# Minibinder variants against an acylphosphatase

The target was acylphosphatase from Burkholderia ambifaria.

Target sequence: MSRNELDERIETYYVRVRGVVQGVGFRHATVREAHALKLRGWVANLEDGSVEAMIQGPGAQIDRMLAWLRHGPPAARVTEVTFEERLIERRFDRFQQQ

Starting binder: DLLAFLRRSGRTHQVFTQAQFARRYAARKAGRPPPARAPPGLPPLDDAEAAEFFRPVREALRQLPGGPRFTFRLDPQ

Predicted structure:
């Protein structure tokens, strides 16, 4: 992503990850992966034991993040990933754990 | 073929298992419709293969009528 980013479409996806995904370093690993892929947004734990995230960036990088989220860090046991596009005007300026 | 499948289903929620991903990816690369039953023991897609599969799925979901909000679920690995 560079000064020509107006030539690439920025997309935003809400993602939910279920399984053994809390207490296994999932949020920290998600931040690391998002930074490597230059994605913006956030990741958080939910009370039902799942992890939710908002990921924003070019579609190719989103595809790679979705692929990674199928397994997460080594200690995680992912059983389900859901995703849906969110049509929002907000642009995140970083990817952070919440 | 993937777009036609999604249009025929009429659903905003789709669930794919790792075996279904591998089956559909192999069939798509071969230009064939996916088989009705997955053979046992297909290896899961690696991250690069899965990303190649996710791209056309995302693009197809964006083309569906009735608004751009869809939930897509993956079964356990």
């Amino acid at each position: 992503m560079s000064r020509n980013e107006l030539d690439e479409r920025i997309e935003t996806y809400y993602v939910r990850v279920r399984g053994v995904v809390q207490g296994v370093g999932f949020r920290h690993a998600t931040v690391r992966e998002a930074h490597a892929l230059k994605l913006r947004g956030w990741v958080a734990n939910l009370e039902d034991g799942s992890v939710e995230a908002m990921i924003q960036g070019p579609g190719a990088q989103i595809d790679r993040m979705l692929a990674w989220l199928r397994h997460g860090p080594p200690a995680a046991r992912v059983t389900e990933v859901t995703f849906e596009e969110r049509l929002i005007e907000r642009r995140f300026d970083r990817f952070q754990q919440q | 073929d993937l777009l036609a499948f999604l249009r025929r289903s009429g659903r905003t929620h789709q669930v794919f298992t790792q075996a279904q991903f591998a089956r559909r990816y192999a069939a798509r690369k071969a230009g064939r419709p996916p088989p009705a039953r997955a053979p046992p023991g297909l290896p899961p897609l690696d991250d690069a293969e899965a990303a190649e599969f996710f791209r056309p799925v995302r693009e197809a979901l964006r083309q569906l009528p009735g608004g751009p909000r869809f939930t897509f679920r993956l079964d356990p690995q």

All structures and outcomes here were computed by structure prediction, and none was measured in an assay.

## Round 1

The binder mutations D47->E, R55->D and L74->F made predicted affinity fall sharply. Binder D47 had formed a salt bridge with target R70 and a hydrogen bond with target H71, while binder L74 rested against the same arginine. A longer acid or bulkier ring may have disturbed this site, but the variant could not be placed reliably. The start remained the parent sequence.

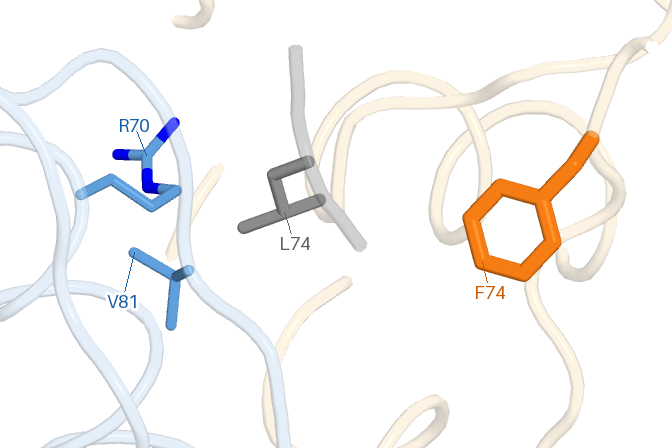
L74->F overlaid on the parent pose near target R70 and V81, with the old side chain gray, the new one orange and target residues blue. The close-ups each come from a single predicted structure, whose polar contacts are dashed; some don't hold up in repeat predictions, and the text doesn't count them.

## Round 2

R58->P with R69->A was computed to be highly unfavorable. Binder R58 had made salt bridges to target E11 and D63, and binder R69 to target E84. No dependable complex emerged, plausibly because both charges were gone and proline strained the binder's third helix.

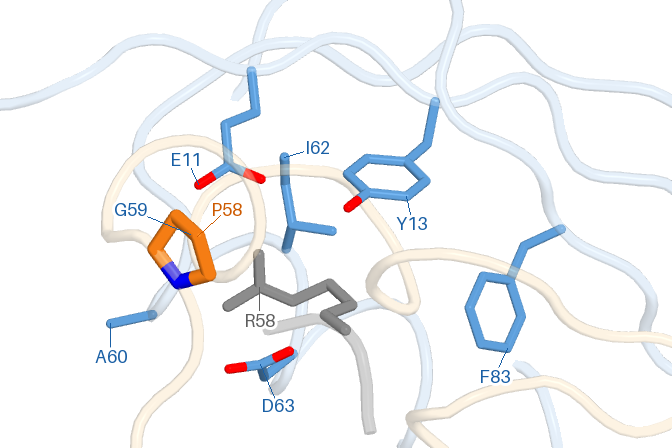
R58->P overlaid on the parent pose near target E11, Y13 and D63.

## Round 3

A variant carrying D46->N, D47->L and A51->E was predicted to bind far worse. Leucine could not supply the polar contacts of binder D47, and glutamate put negative charge where binder A51 had met target D63 and R64. Either could have contributed, though the new geometry was uncertain.

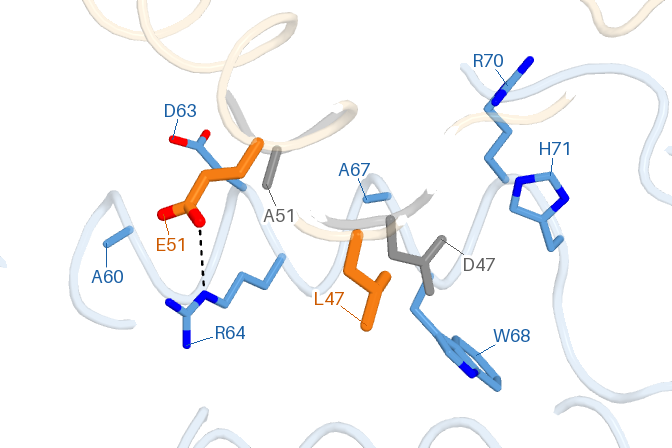
D47->L and A51->E with target D63, R64, R70 and H71.

## Round 4

D46->Q and P76->L left predicted affinity essentially unchanged. Binder position 46 only grazed target R70 in either form, while position 76 traded contact with target T79 for R77. Both loop positions appeared permissive, and the parent sequence stayed.

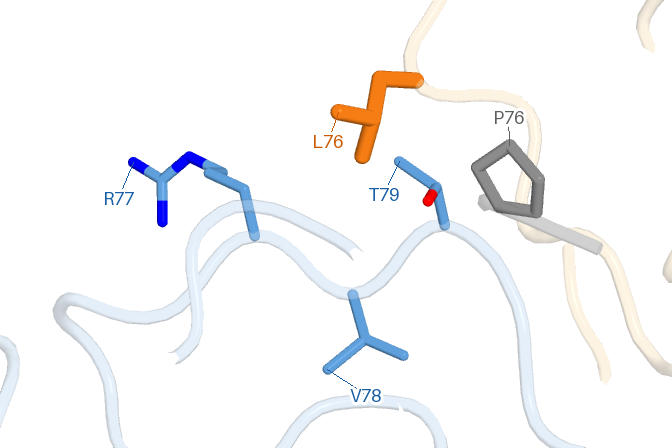
P76->L near target R77 and T79, with the parent overlaid on the new pose.

## Round 5

Together, D46->Y and F70->D were predicted to diminish binding greatly. Binder F70, in the second strand, had only brushed target F83 and E84, so lost contacts explained little. Aspartate may have repelled target E84 or destabilized the strand, but there was no trustworthy pose to check.

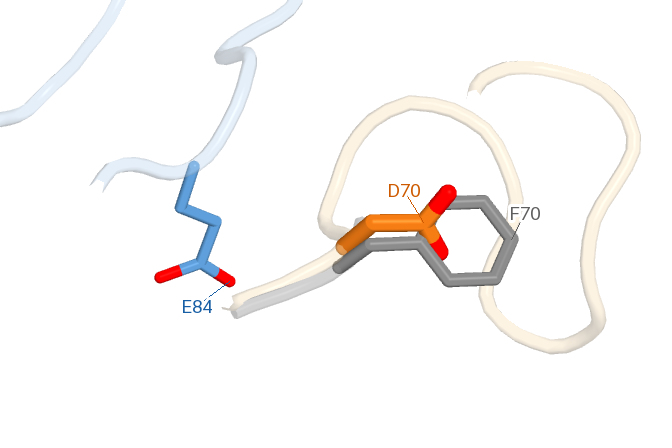
F70->D beside target E84.

## Round 6

The pair L74->P and D75->Y was computed to be neutral. Binder P74 still touched target R70 and also reached V78 and T79, while binder Y75 lay against target R77. The extra contact brought no evident benefit, and neither mutation was kept.

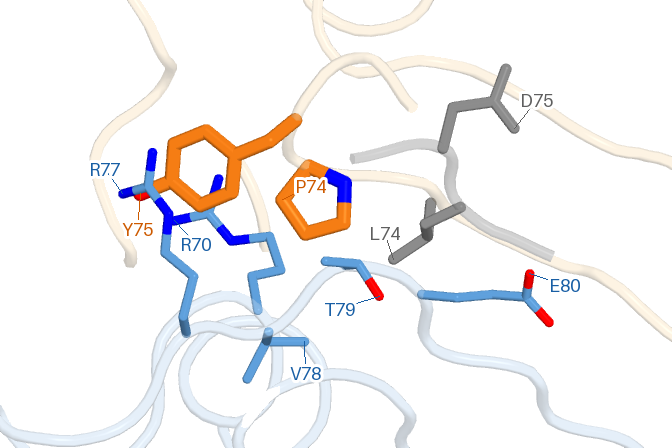
L74->P and D75->Y near target R70, R77 and T79, with the parent overlaid on the new pose.

## Round 7

With D46->F and L74->Q, predicted affinity held about level. Binder Q74 hydrogen-bonded to the backbone of target R70 and paired its own backbone with that of target T79. Binder F46 stayed peripheral, and binder A50 lost contact with target A67. The parent sequence was retained.

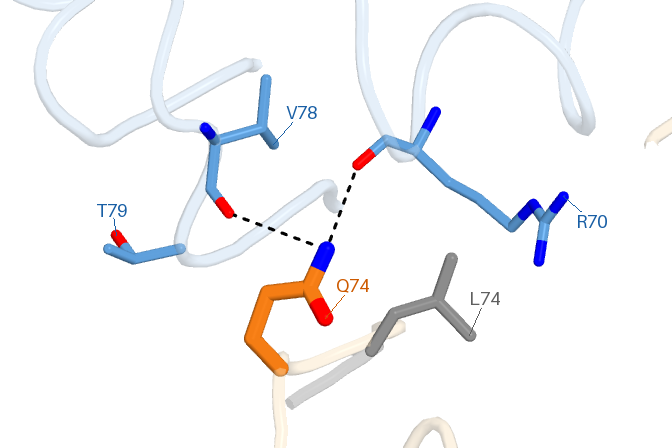
L74->Q near target R70, V78 and T79, with the parent overlaid on the new pose.

## Round 8

Predicted affinity fell steeply with D47->Y and F54->W. Binder F54 had nestled among target D63, L66, A67, R70 and F83, where tryptophan may have been too large. Tyrosine also removed the charge that paired with target R70. The complex was unresolved, and the two effects could not be separated.

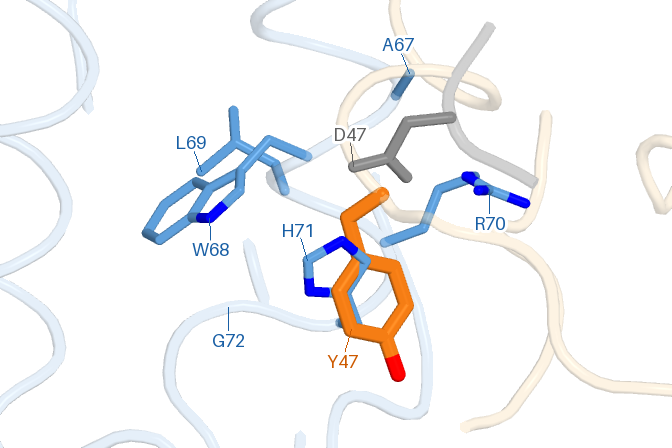
D47->Y overlaid on the parent pose near target A67, R70 and H71.

## Round 9

L45->Q plus D75->L was predicted to bind worse. Binder L45 had hydrogen-bonded to target R70 through its backbone, which glutamine could also do, and binder D75 had scarcely met target T79. These contacts did not explain the decline, and the variant's placement was uncertain.

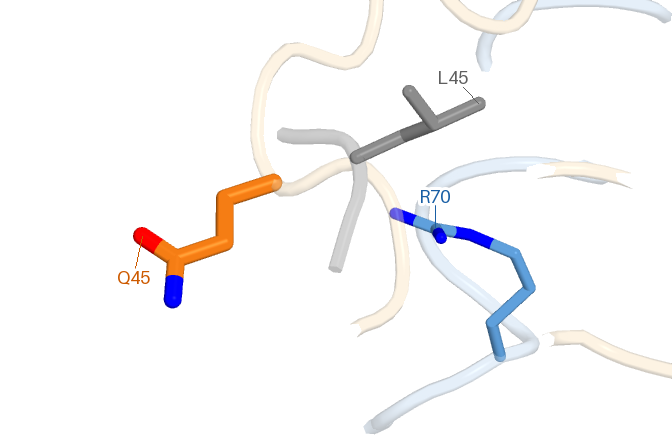
L45->Q overlaid on the parent pose beside target R70.

## Round 10

With A4->E, G67->N and F72->Y, predicted affinity rose. Binder F72 had made only glancing contact, whereas Y72 lay against target R70, hydrogen-bonded to it, and paired backbones with target V81. Binder N67 added hydrogen bonds to target E84 and the E85 backbone, where glycine had made no steady contact. Binder L61 also reached target F83, while E4 stayed off the interface. The new polar contacts plausibly helped, though no mutation was isolated. This variant became the parent sequence.

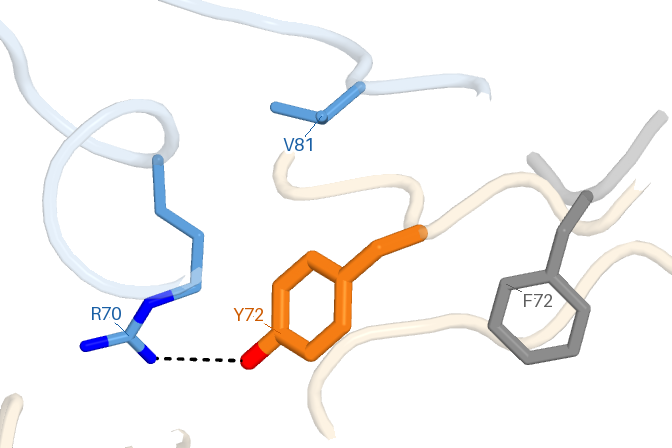
F72->Y near target R70 and V81, with the previous parent overlaid on the new pose.

## Round 11

R24->M and A26->R were predicted to boost binding greatly. Both sat in the binder's second helix, without lasting target contact before or after. Elsewhere, binder R58 gained a hydrogen bond to target Y13 and packing against I62 and F83, while binder A50 and R62 lost some packing. An indirect effect through the fold was possible, but the contacts did not establish a cause. Both mutations were carried forward.

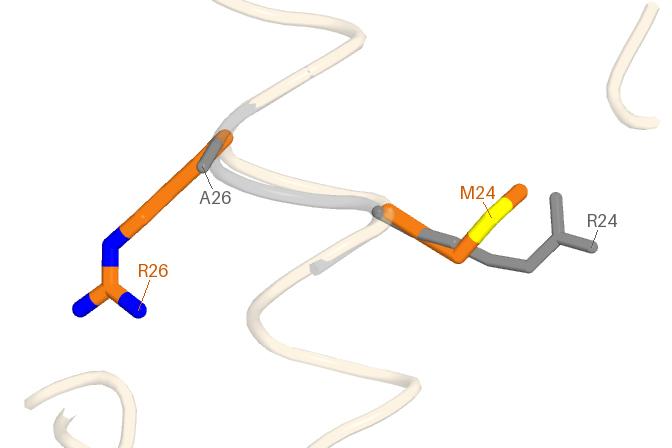
R24->M and A26->R, with no target residue close enough to draw.

## Round 12

Combining R23->A with N67->R was computed to be favorable. Binder position 67 exchanged its hydrogen bonds for a salt bridge to target E85 and contact with L87. A long, positive side chain seemed to suit this acidic edge, although binder position 23, off the interface, may have contributed indirectly. The parent sequence took both mutations.

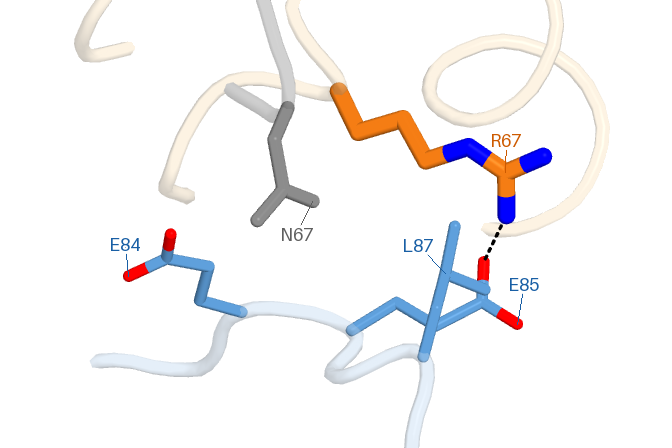
N67->R with target E84, E85 and L87.

## Round 13

The set A51->Y, R55->L and T71->I was predicted to bind far worse. Binder Y51 gained a hydrogen bond to target R64, but I71 lost threonine's hydrogen bond to target T82. Binder F54 and R58 also lost their packing against target R70 and I62, respectively. The large tyrosine may have displaced the helix, though the accompanying mutations left this uncertain.

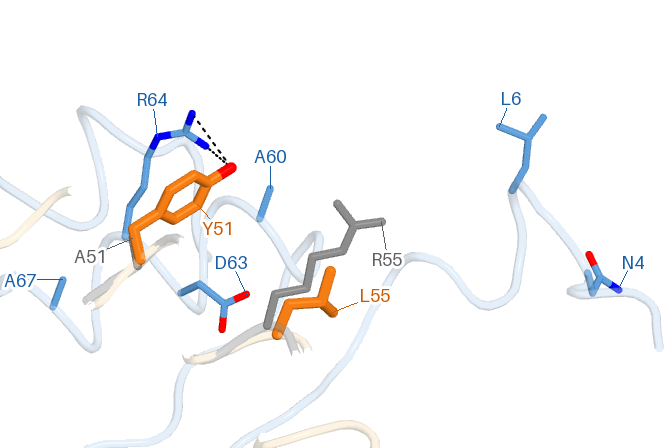
A51->Y and R55->L near target A60, D63 and R64.

## Round 14

Predicted affinity fell after R67->M and Y72->F. Binder M67 touched target E85 and L87 but could not form the salt bridge. Binder F72 kept the backbone pairing with target V81 but lost the hydrogen bond to target R70. Packing alone apparently did not replace the charge and hydroxyl, so the parent sequence stood.

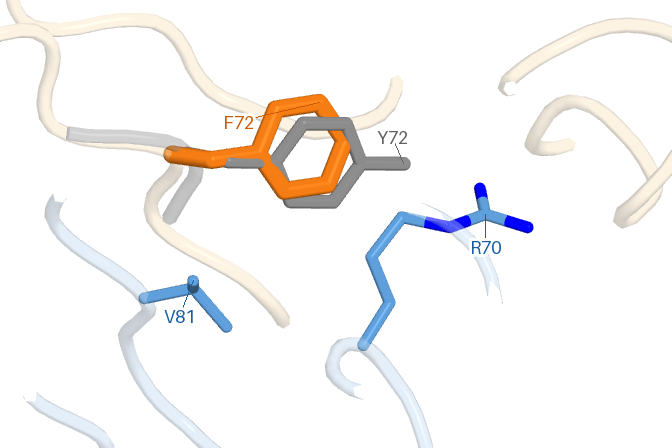
Y72->F beside target R70 and V81.

## Round 15

R58->H together with F70->D was computed to be strongly unfavorable. Histidine, shorter and mostly neutral, probably could not bridge target E11 and D63 as arginine had. Binder F70 had by now paired backbones with target F83 and packed against it, a role poorly suited to aspartate. The variant had no reliable binding geometry.

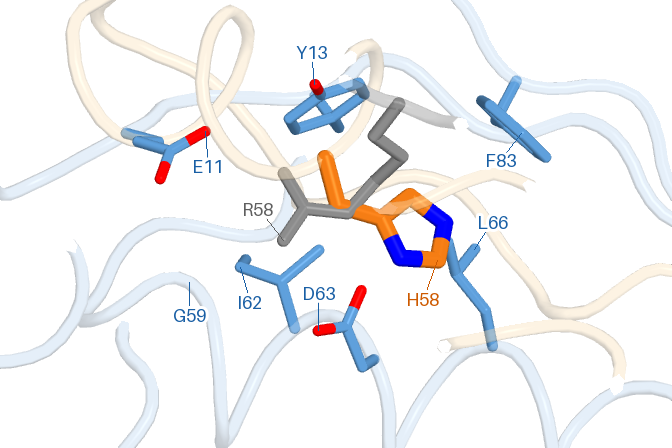
R58->H overlaid on the parent pose near target E11, Y13 and D63.

## Round 16

R58->Y and L61->F were predicted to diminish binding. Binder Y58 still touched target Y13 and F83 and hydrogen-bonded to the E85 backbone, but arginine's salt bridges were gone. Binder F61 lost leucine's contact with target F83. Binder R55 picked up a salt bridge to target E11, perhaps compensating partly, while binder R62 and R67 lost theirs to target E11 and E85, respectively.

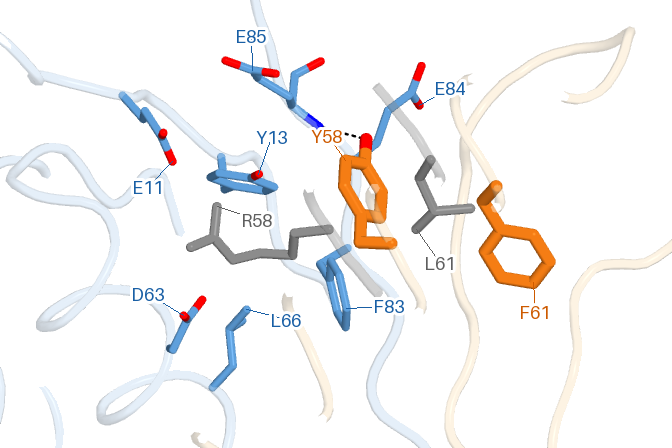
R58->Y and L61->F near target E11, Y13, F83 and E85.

## Final design

The round 12 variant ranked highest and was predicted to bind far better than the start. It carried A4->E, R23->A, R24->M, A26->R, G67->R and F72->Y.

Final binder: DLLEFLRRSGRTHQVFTQAQFAAMYRARKAGRPPPARAPPGLPPLDDAEAAEFFRPVREALRQLPGRPRFTYRLDPQ

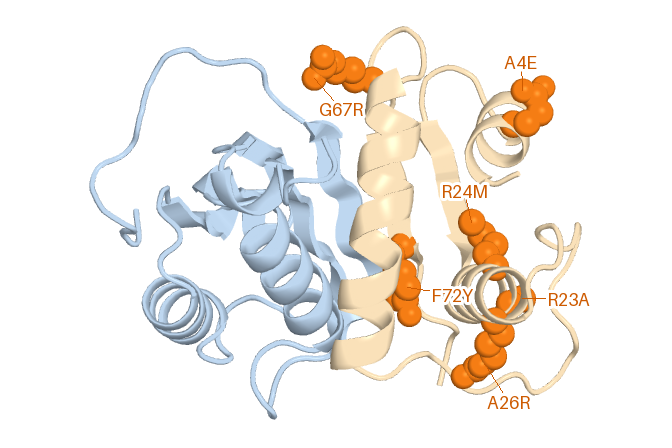
The final complex, with the target pale blue, the binder pale orange and side chains that differ from the start as orange spheres.

## What the predictions favored

The predictions favored binder arginines facing the target's acids: R58 at target E11 and D63, R62 at E11 and E85, R67 at E85, and R73 at E80. Around target R70, they favored a short acid at binder position 47, phenylalanine at 54 and tyrosine at 72. Binder F70, Y72 and L74 paired backbones with target F83, V81 and T79, supported by the hydrogen bond from binder T71 and the nonpolar contact of L61. Binder positions 46, 74 and 76 tolerated some variation, and changes away from the interface also mattered.

The predictions disfavored variants that replaced binder D47 or R58, enlarged A51 or F54, put aspartate at 70, or stripped the polar groups from 67 and 72. Each of these changes came with other mutations, so its individual cost remained an inference.